The starting design is a 74-residue, three-helix minibinder that lays its second helix across strands and loops of methylmalonyl-CoA epimerase, with smaller contributions from helices 1 and 3. All structures and binding outcomes here are computed, not measured.

Target sequence: MAPTQPNASSTANTATFLGNPMEICLVTRDYKRTISGLHALGVGPWRCYTFSPANTTNQTYRGQSSAFTLRVCFAELSPTMVYEVIQPVSGPNIFQEYLDAHGEGVHHIAYDMNGIPFEERVKKFEERGFVMSQGGSWMGKNHFAFFETEERTGTCFETYEFPADWDYPEPEEWFPQAP

Starting binder sequence: MSPAEELAAQFASLSGADANDPLDAMLKQRAKRMMRWYRYRIRNGDSGPDDEEELAFLQRLLDQIERRLRRNAQ

Predicted complex (target, then binder):
Amino acid sequence: MAPTQPNASSTANTATFLGNPMEICLVTRDYKRTISGLHALGVGPWRCYTFSPANTTNQTYRGQSSAFTLRVCFAELSPTMVYEVIQPVSGPNIFQEYLDAHGEGVHHIAYDMNGIPFEERVKKFEERGFVMSQGGSWMGKNHFAFFETEERTGTCFETYEFPADWDYPEPEEWFPQAP
Amino acid sequence: MSPAEELAAQFASLSGADANDPLDAMLKQRAKRMMRWYRYRIRNGDSGPDDEEELAFLQRLLDQIERRLRRNAQ
Repeated sequence: MAPTQPNASSTANTATFLGNPMEICLVTRDYKRTISGLHALGVGPWRCYTFSPANTTNQTYRGQSSAFTLRVCFAELSPTMVYEVIQPVSGPNIFQEYLDAHGEGVHHIAYDMNGIPFEERVKKFEERGFVMSQGGSWMGKNHFAFFETEERTGTCFETYEFPADWDYPEPEEWFPQAP
Repeated sequence: MSPAEELAAQFASLSGADANDPLDAMLKQRAKRMMRWYRYRIRNGDSGPDDEEELAFLQRLLDQIERRLRRNAQ
């Protein structure tokens, strides 16, 4: 008897250079309210972090150096997908841009790009006319990039890379509690 | 094919000279993400009939990925 999960491809998706989607992100003005609402719908538990200049290096925003601070929360939505909630806290950043222009909503989708090297990921977007809108390296090791894809595709695209020695830090906060 | 079996196939396809730490690190994080999801479902009583077996399979896969990462770091 087949399991109840659909037989979706979680391996390399060679139909597109983007690979598999792995994250959907909501941007909010109030992360506590938002993760509480999603928890009531069965999405959780949530692990919450602060990304700031103290722990996220090489921050860029629209081609310039930046010093943004973000509250970033994650919950497992499925074996292959993460739900993310971001509340911008301070500094120039694309999430505050979104809030200012559109209010709260879905900000981006992240793709694994089949694990190709990070610099190659950036090139693949740039050669197609999509420049990086924001980037940084969480804990100096988790490299992330967002691209100017909104006007031509309807949403922002992201990719990020883990080094071989990456381990997630313990969350600063769990909601409603640690699993 | 389950998501866990697909992940194992991807891990196996990266053997030999093409094994590299960024890809293995990605697979490790995906395995851990899957395990968190199955643990959550089991704890909350929402588990499917195969969730315990999927979790055990993922633990073995994670052990294999970690061994390859350690080998390549030496």

Each variant is built on and compared with the reference, the best design so far. Residues belong to the binder unless marked as the target's.

The first variant, p.Met1Phe/p.Ala25Glu, replaces Met1, which has no stable target contact, and Ala25, which rests on target Ala164. Its predicted interaction is weaker than the reference's. No reliable pose emerges; glutamate may be too large or polar for this spot, but neither change is isolated.

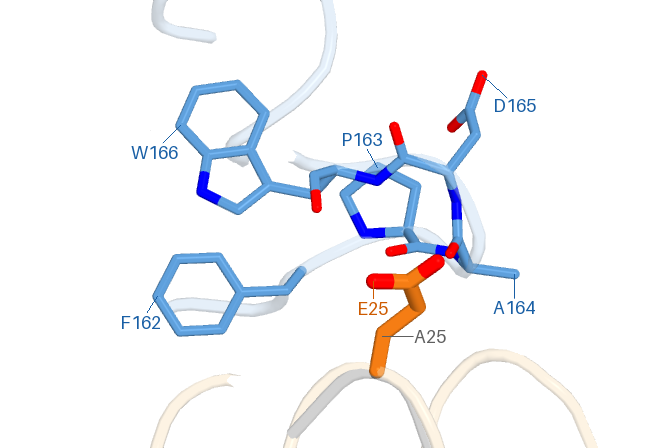
Position 25 in p.Ala25Glu, overlaid on the earlier pose, with the old side chain gray, the new one orange and target Phe162 to Trp166 blue. Only one of the repeated predictions is pictured each time, with dashes for its possible hydrogen bonds; the text counts only contacts that most of the models share.

In helix 3, p.Leu69Gln alters another residue touching target Ala164. The computed outcome is negative for binding. The binder's placement becomes uncertain, possibly because a polar amide substitutes poorly for leucine's nonpolar packing.

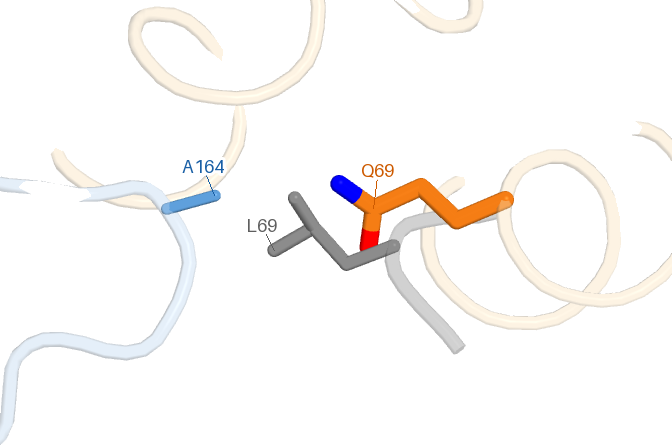
The p.Leu69Gln change beside target Ala164.

In p.Glu6Ser/p.Gln29Phe, the original Glu6 touches target Thr11, while Gln29 lies against target Phe162 and Trp166 and hydrogen-bonds to the latter's backbone. Predicted affinity falls below the reference's. There is no dependable pose, and phenylalanine's inability to make that hydrogen bond may contribute.

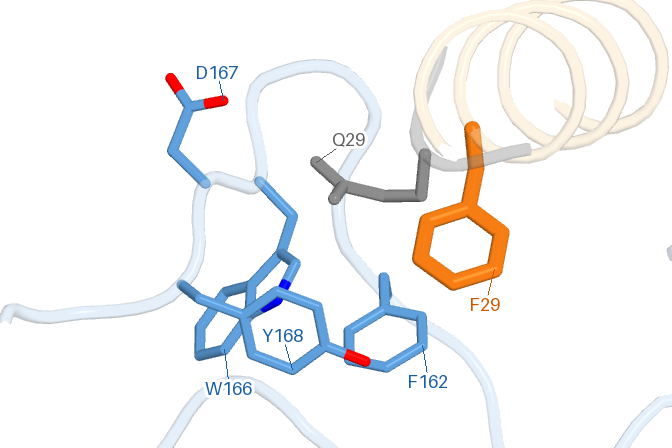
The p.Gln29Phe change near target Phe162 and Trp166.

Variant p.Leu7Asn/p.Gln29Tyr replaces the same glutamine along with Leu7, which grazes target Thr11. When it is modeled, the complex is destabilized. The pose is again unresolved. Position 29 may prefer an amide to a ring, although both aromatic changes have companions.

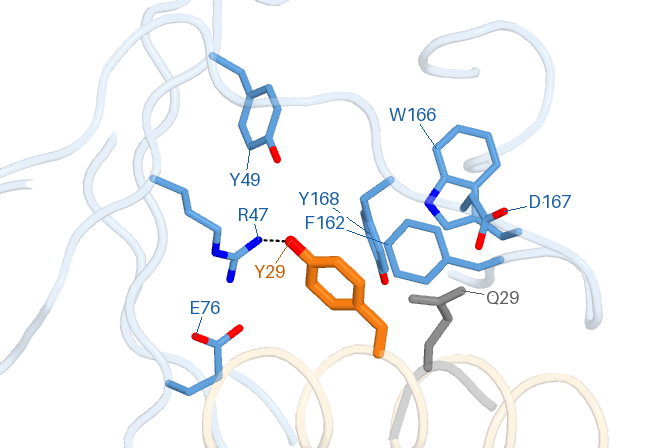
The p.Gln29Tyr change among target Phe162, Trp166 and Tyr168.

The change p.Met34Ala shortens a helix 2 side chain lying against target Pro79. Carrying it, the binder is predicted to interact more strongly, and it becomes the reference. Ala34 retains the contact, and Arg36 now reaches target Tyr168. A methyl group plausibly lets the helix seat better.

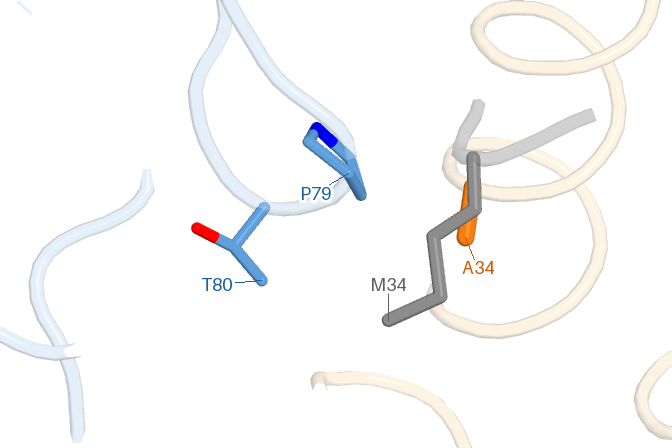
The p.Met34Ala change beside target Pro79 and Thr80.

Next, p.Glu6Trp/p.Ala34Leu/p.Arg36Gln replaces that alanine, Glu6, now marginal at target Thr11, and Arg36, which pairs with target Glu76 and touches target Tyr168. The computed effect on binding is strongly negative. No credible pose results; renewed bulk at 34 and loss of the salt bridge are both possible causes.

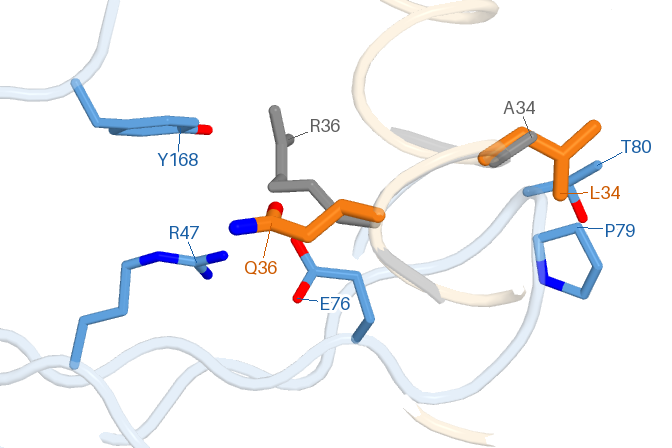
Changes p.Ala34Leu/p.Arg36Gln overlaid on the earlier pose, with target Glu76, Pro79 and Tyr168.

Variant p.Glu6His/p.Ala34Leu/p.Tyr40Gln revisits positions 6 and 34 and replaces Tyr40, which covers target Gly44 and Pro45. Expected affinity stands far below the reference's. The binder cannot be placed reliably. Leu34, shared with the preceding variant, is a suspect, though untested alone.

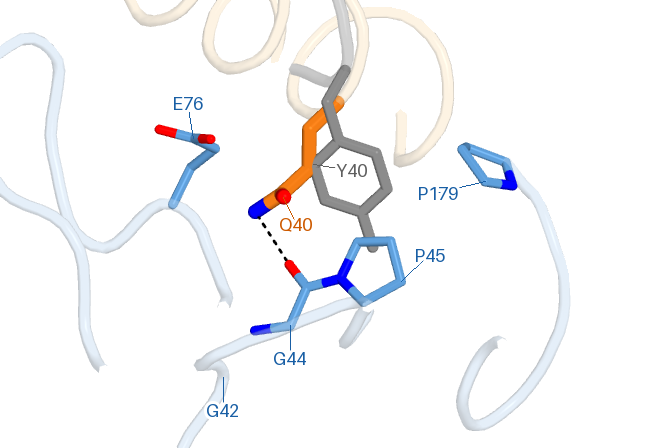
The p.Tyr40Gln change near target Gly44 and Pro45.

In p.Gln10Arg/p.Tyr40Thr, the same tyrosine changes together with Gln10 of helix 1, which brushes target Thr11 and Ala12. The modeled complex is stabilized, and both changes are kept. Arg10 forms a salt bridge with target Asp112 and a hydrogen bond with target Asn114, while Thr40 only skims the tyrosine's former partners. Arg30 also gains contacts with target Pro21, Met22 and Thr80. The new charge pair is a likely, though not isolated, contributor.

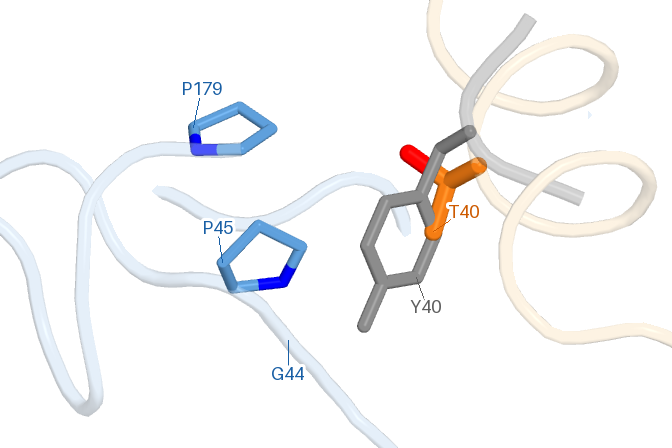
The p.Tyr40Thr change near target Gly44, Pro45 and Pro179.

The change p.Leu58Ala trims a helix 3 residue with no persistent target contact. The predicted interaction is much weaker than the reference's. The binder shifts, losing the Arg10 salt bridge and the packing of Pro3 against target Pro79 and Thr80. Leu58 probably supports the fold that aligns the helices.

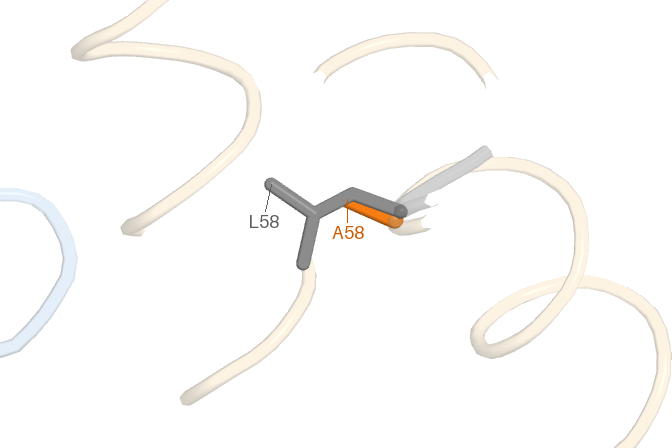
The p.Leu58Ala change, with no target residue close enough to draw.

Variant p.Arg33Gly/p.Arg36Pro alters the middle of helix 2. Arg33 touches target Val82 and hydrogen-bonds to target Tyr160 and the target Met22 backbone; Arg36 pairs with target Glu76. The computed outcome is unfavorable for binding. The pose moves, leaving Gly33 scarcely touching target Glu76 and Pro36 against target Pro179. Lost polar contacts and the poor helix propensity of both replacements could explain this.

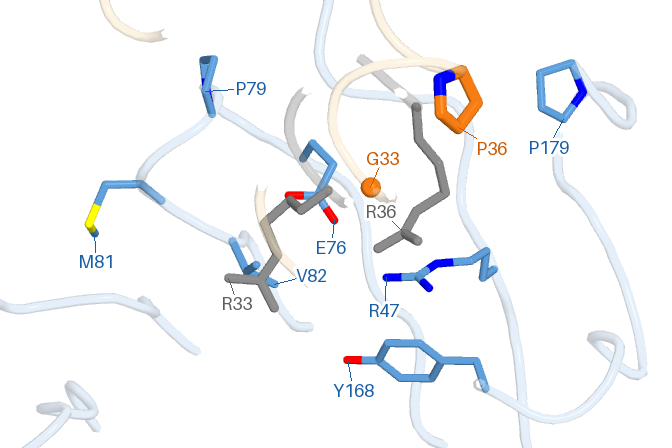
Changes p.Arg33Gly/p.Arg36Pro near target Glu76, Val82 and Pro179.

In p.Ala34Arg/p.Arg43Lys, the outgoing residues touch target Pro79 and Pro179, respectively. Predicted affinity drops far below the reference's. No trustworthy pose is found. Crowding at 34 would fit the earlier variants, though Lys43 may also matter.

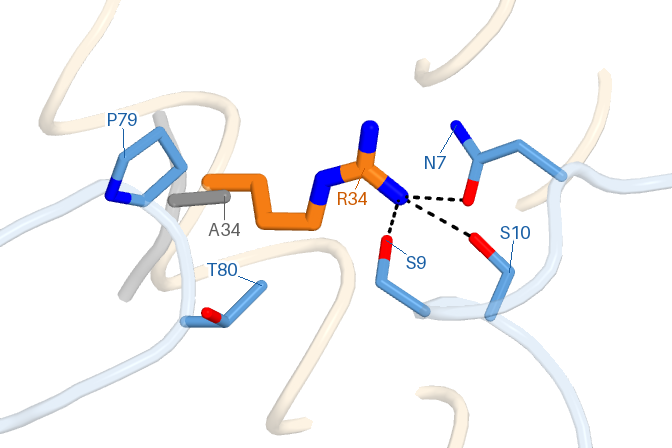
The p.Ala34Arg change beside target Pro79 and Thr80.

The loop change p.Asn20Thr replaces a residue that grazes target Gly115. When it is modeled, the complex is about as stable as before, and the reference stays. Thr20 has no lasting contact, suggesting a peripheral position; some Arg10 and Arg30 contacts lapse without evident cost.

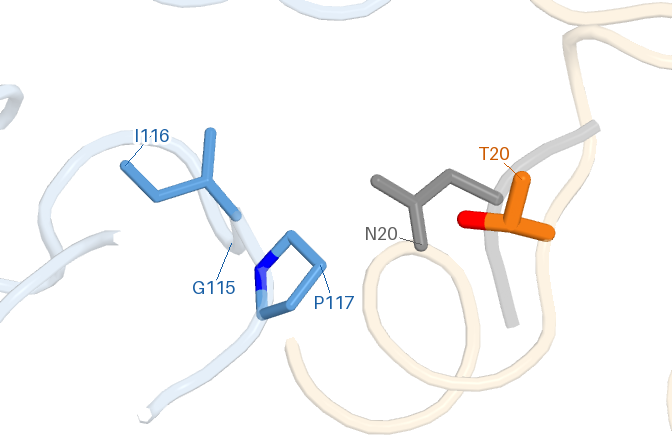
The p.Asn20Thr change near target Gly115, Ile116 and Pro117.

Variant p.Arg36Asn/p.Arg43Leu replaces Arg36, which sits between target Glu76 and the like-charged target Arg47, and Arg43, which touches target Pro179. Its predicted interaction roughly matches the reference's, and it is not adopted. Asn36 hydrogen-bonds to target Glu76, while Leu43 makes only faint contact. That bond and reduced repulsion may offset the lost salt bridge.

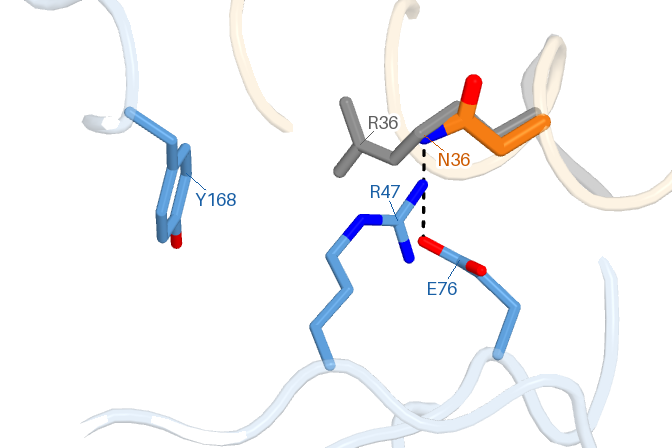
The p.Arg36Asn change among target Arg47, Glu76 and Tyr168.

The change p.Ser15Gly affects a loop residue lacking regular target contact. The computed result is negative for binding. Gly15 makes no steady contact either, but Pro3 and Arg30 lose some of theirs. Greater loop flexibility is one possible cause.

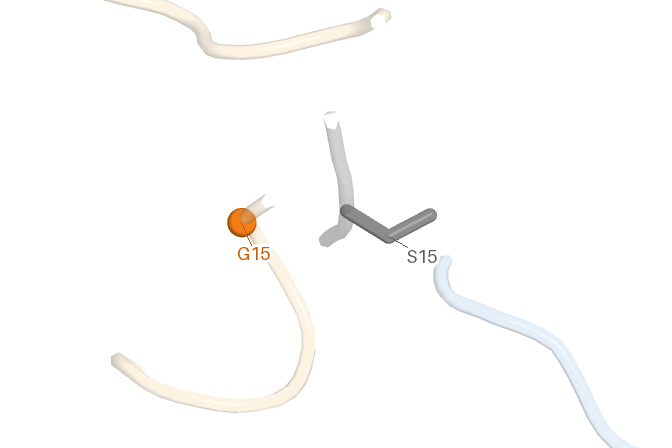
The p.Ser15Gly change, with no target residue within drawing range.

In p.Ala12Glu/p.Asn20Thr/p.Arg30Lys, Ala12 has no stable target partner and Asn20 only a marginal one. Arg30 pairs with target Asp112, touches target Met22 and bonds to the backbones of target Pro21 and Thr80. Predicted affinity rises above the reference's, and all three changes carry forward. Lys30 keeps the salt bridge and lies against target Asp112, Thr40 settles onto target Pro45, and Glu12 and Thr20 remain unengaged. Since p.Asn20Thr alone is neutral, Lys30 or an indirect effect of Glu12 seems the likelier source.

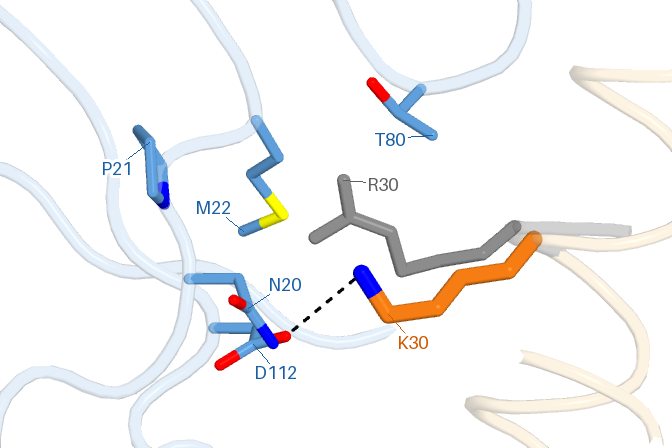
The p.Arg30Lys change among target Pro21, Met22, Thr80 and Asp112.

Variant p.Leu23His/p.Gly48Ala replaces Leu23, which rests on target Gly115, and Gly48, a loop residue without steady target contact. Modeled stability is essentially unaffected, so the reference is retained. The His23 backbone hydrogen-bonds to that of target Gly115, and Pro22 meets target Pro117. Contacts lost by Arg33 and Thr40 may cancel these gains.

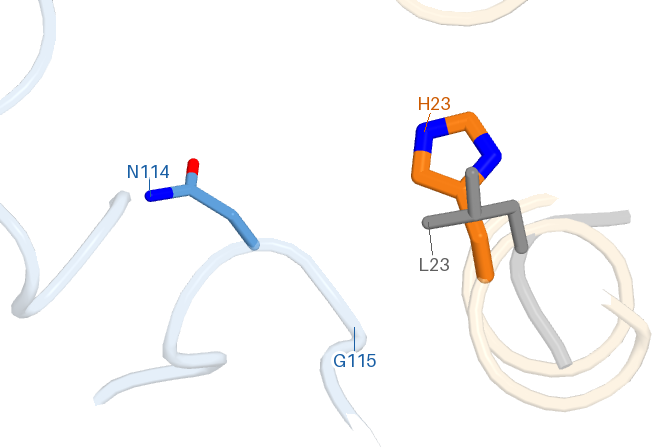
The p.Leu23His change beside target Asn114 and Gly115.

In p.Asp21Glu/p.Leu23His, the same leucine changes along with Asp21, which has no consistent target partner at the start of helix 2. Carrying this pair, the binder forms a stronger predicted interaction and becomes the reference. His23 repeats its backbone bond, Glu21 lightly touches target Ala164, and Lys28 packs against that same residue. Comparison with the preceding variant points to Glu21, perhaps acting with His23, although its own faint contact explains little.

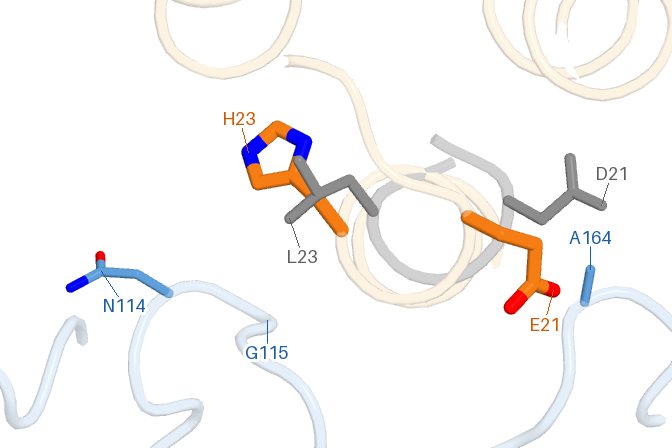
Changes p.Asp21Glu/p.Leu23His near target Asn114, Gly115 and Ala164.

This variant is the best overall, with a confidently modeled interface and predicted binding far better than that of the start. It carries p.Gln10Arg/p.Ala12Glu/p.Asn20Thr/p.Asp21Glu/p.Leu23His/p.Arg30Lys/p.Met34Ala/p.Tyr40Thr.

Final binder sequence: MSPAEELAARFESLSGADATEPHDAMLKQKAKRAMRWYRTRIRNGDSGPDDEEELAFLQRLLDQIERRLRRNAQ

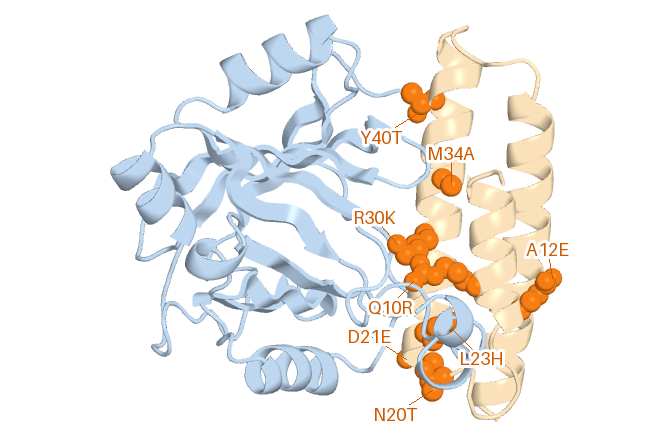
The whole final complex, with the target pale blue, the binder pale orange and side chains that differ from the start as orange spheres.

The predictions favor an intact helix 2 carrying most of the interface, with positive side chains at 30 and, from helix 1, at 10 around target Asp112. At target Pro79 they favor a small residue at 34, alongside Trp37 and Tyr38, which are never varied. The target loop from Phe162 to Asp167 is met by small Ala25, nonpolar Leu69, hydrogen-bonding Gln29 and positive Lys32. Arg33 bonds to target Tyr160, and position 36 appears to suit a hydrogen-bond donor for target Glu76, whether arginine or asparagine. Glu21 with His23 is favored at the start of the helix.

The predictions disfavor glutamine at 69, and also alanine at 58 and glycine at 15, although the latter two lie off the interface. On the less direct evidence of combined changes, they also argue against bulk at 34, aromatic rings at 29, glutamate at 25, and glycine or proline in the middle of helix 2.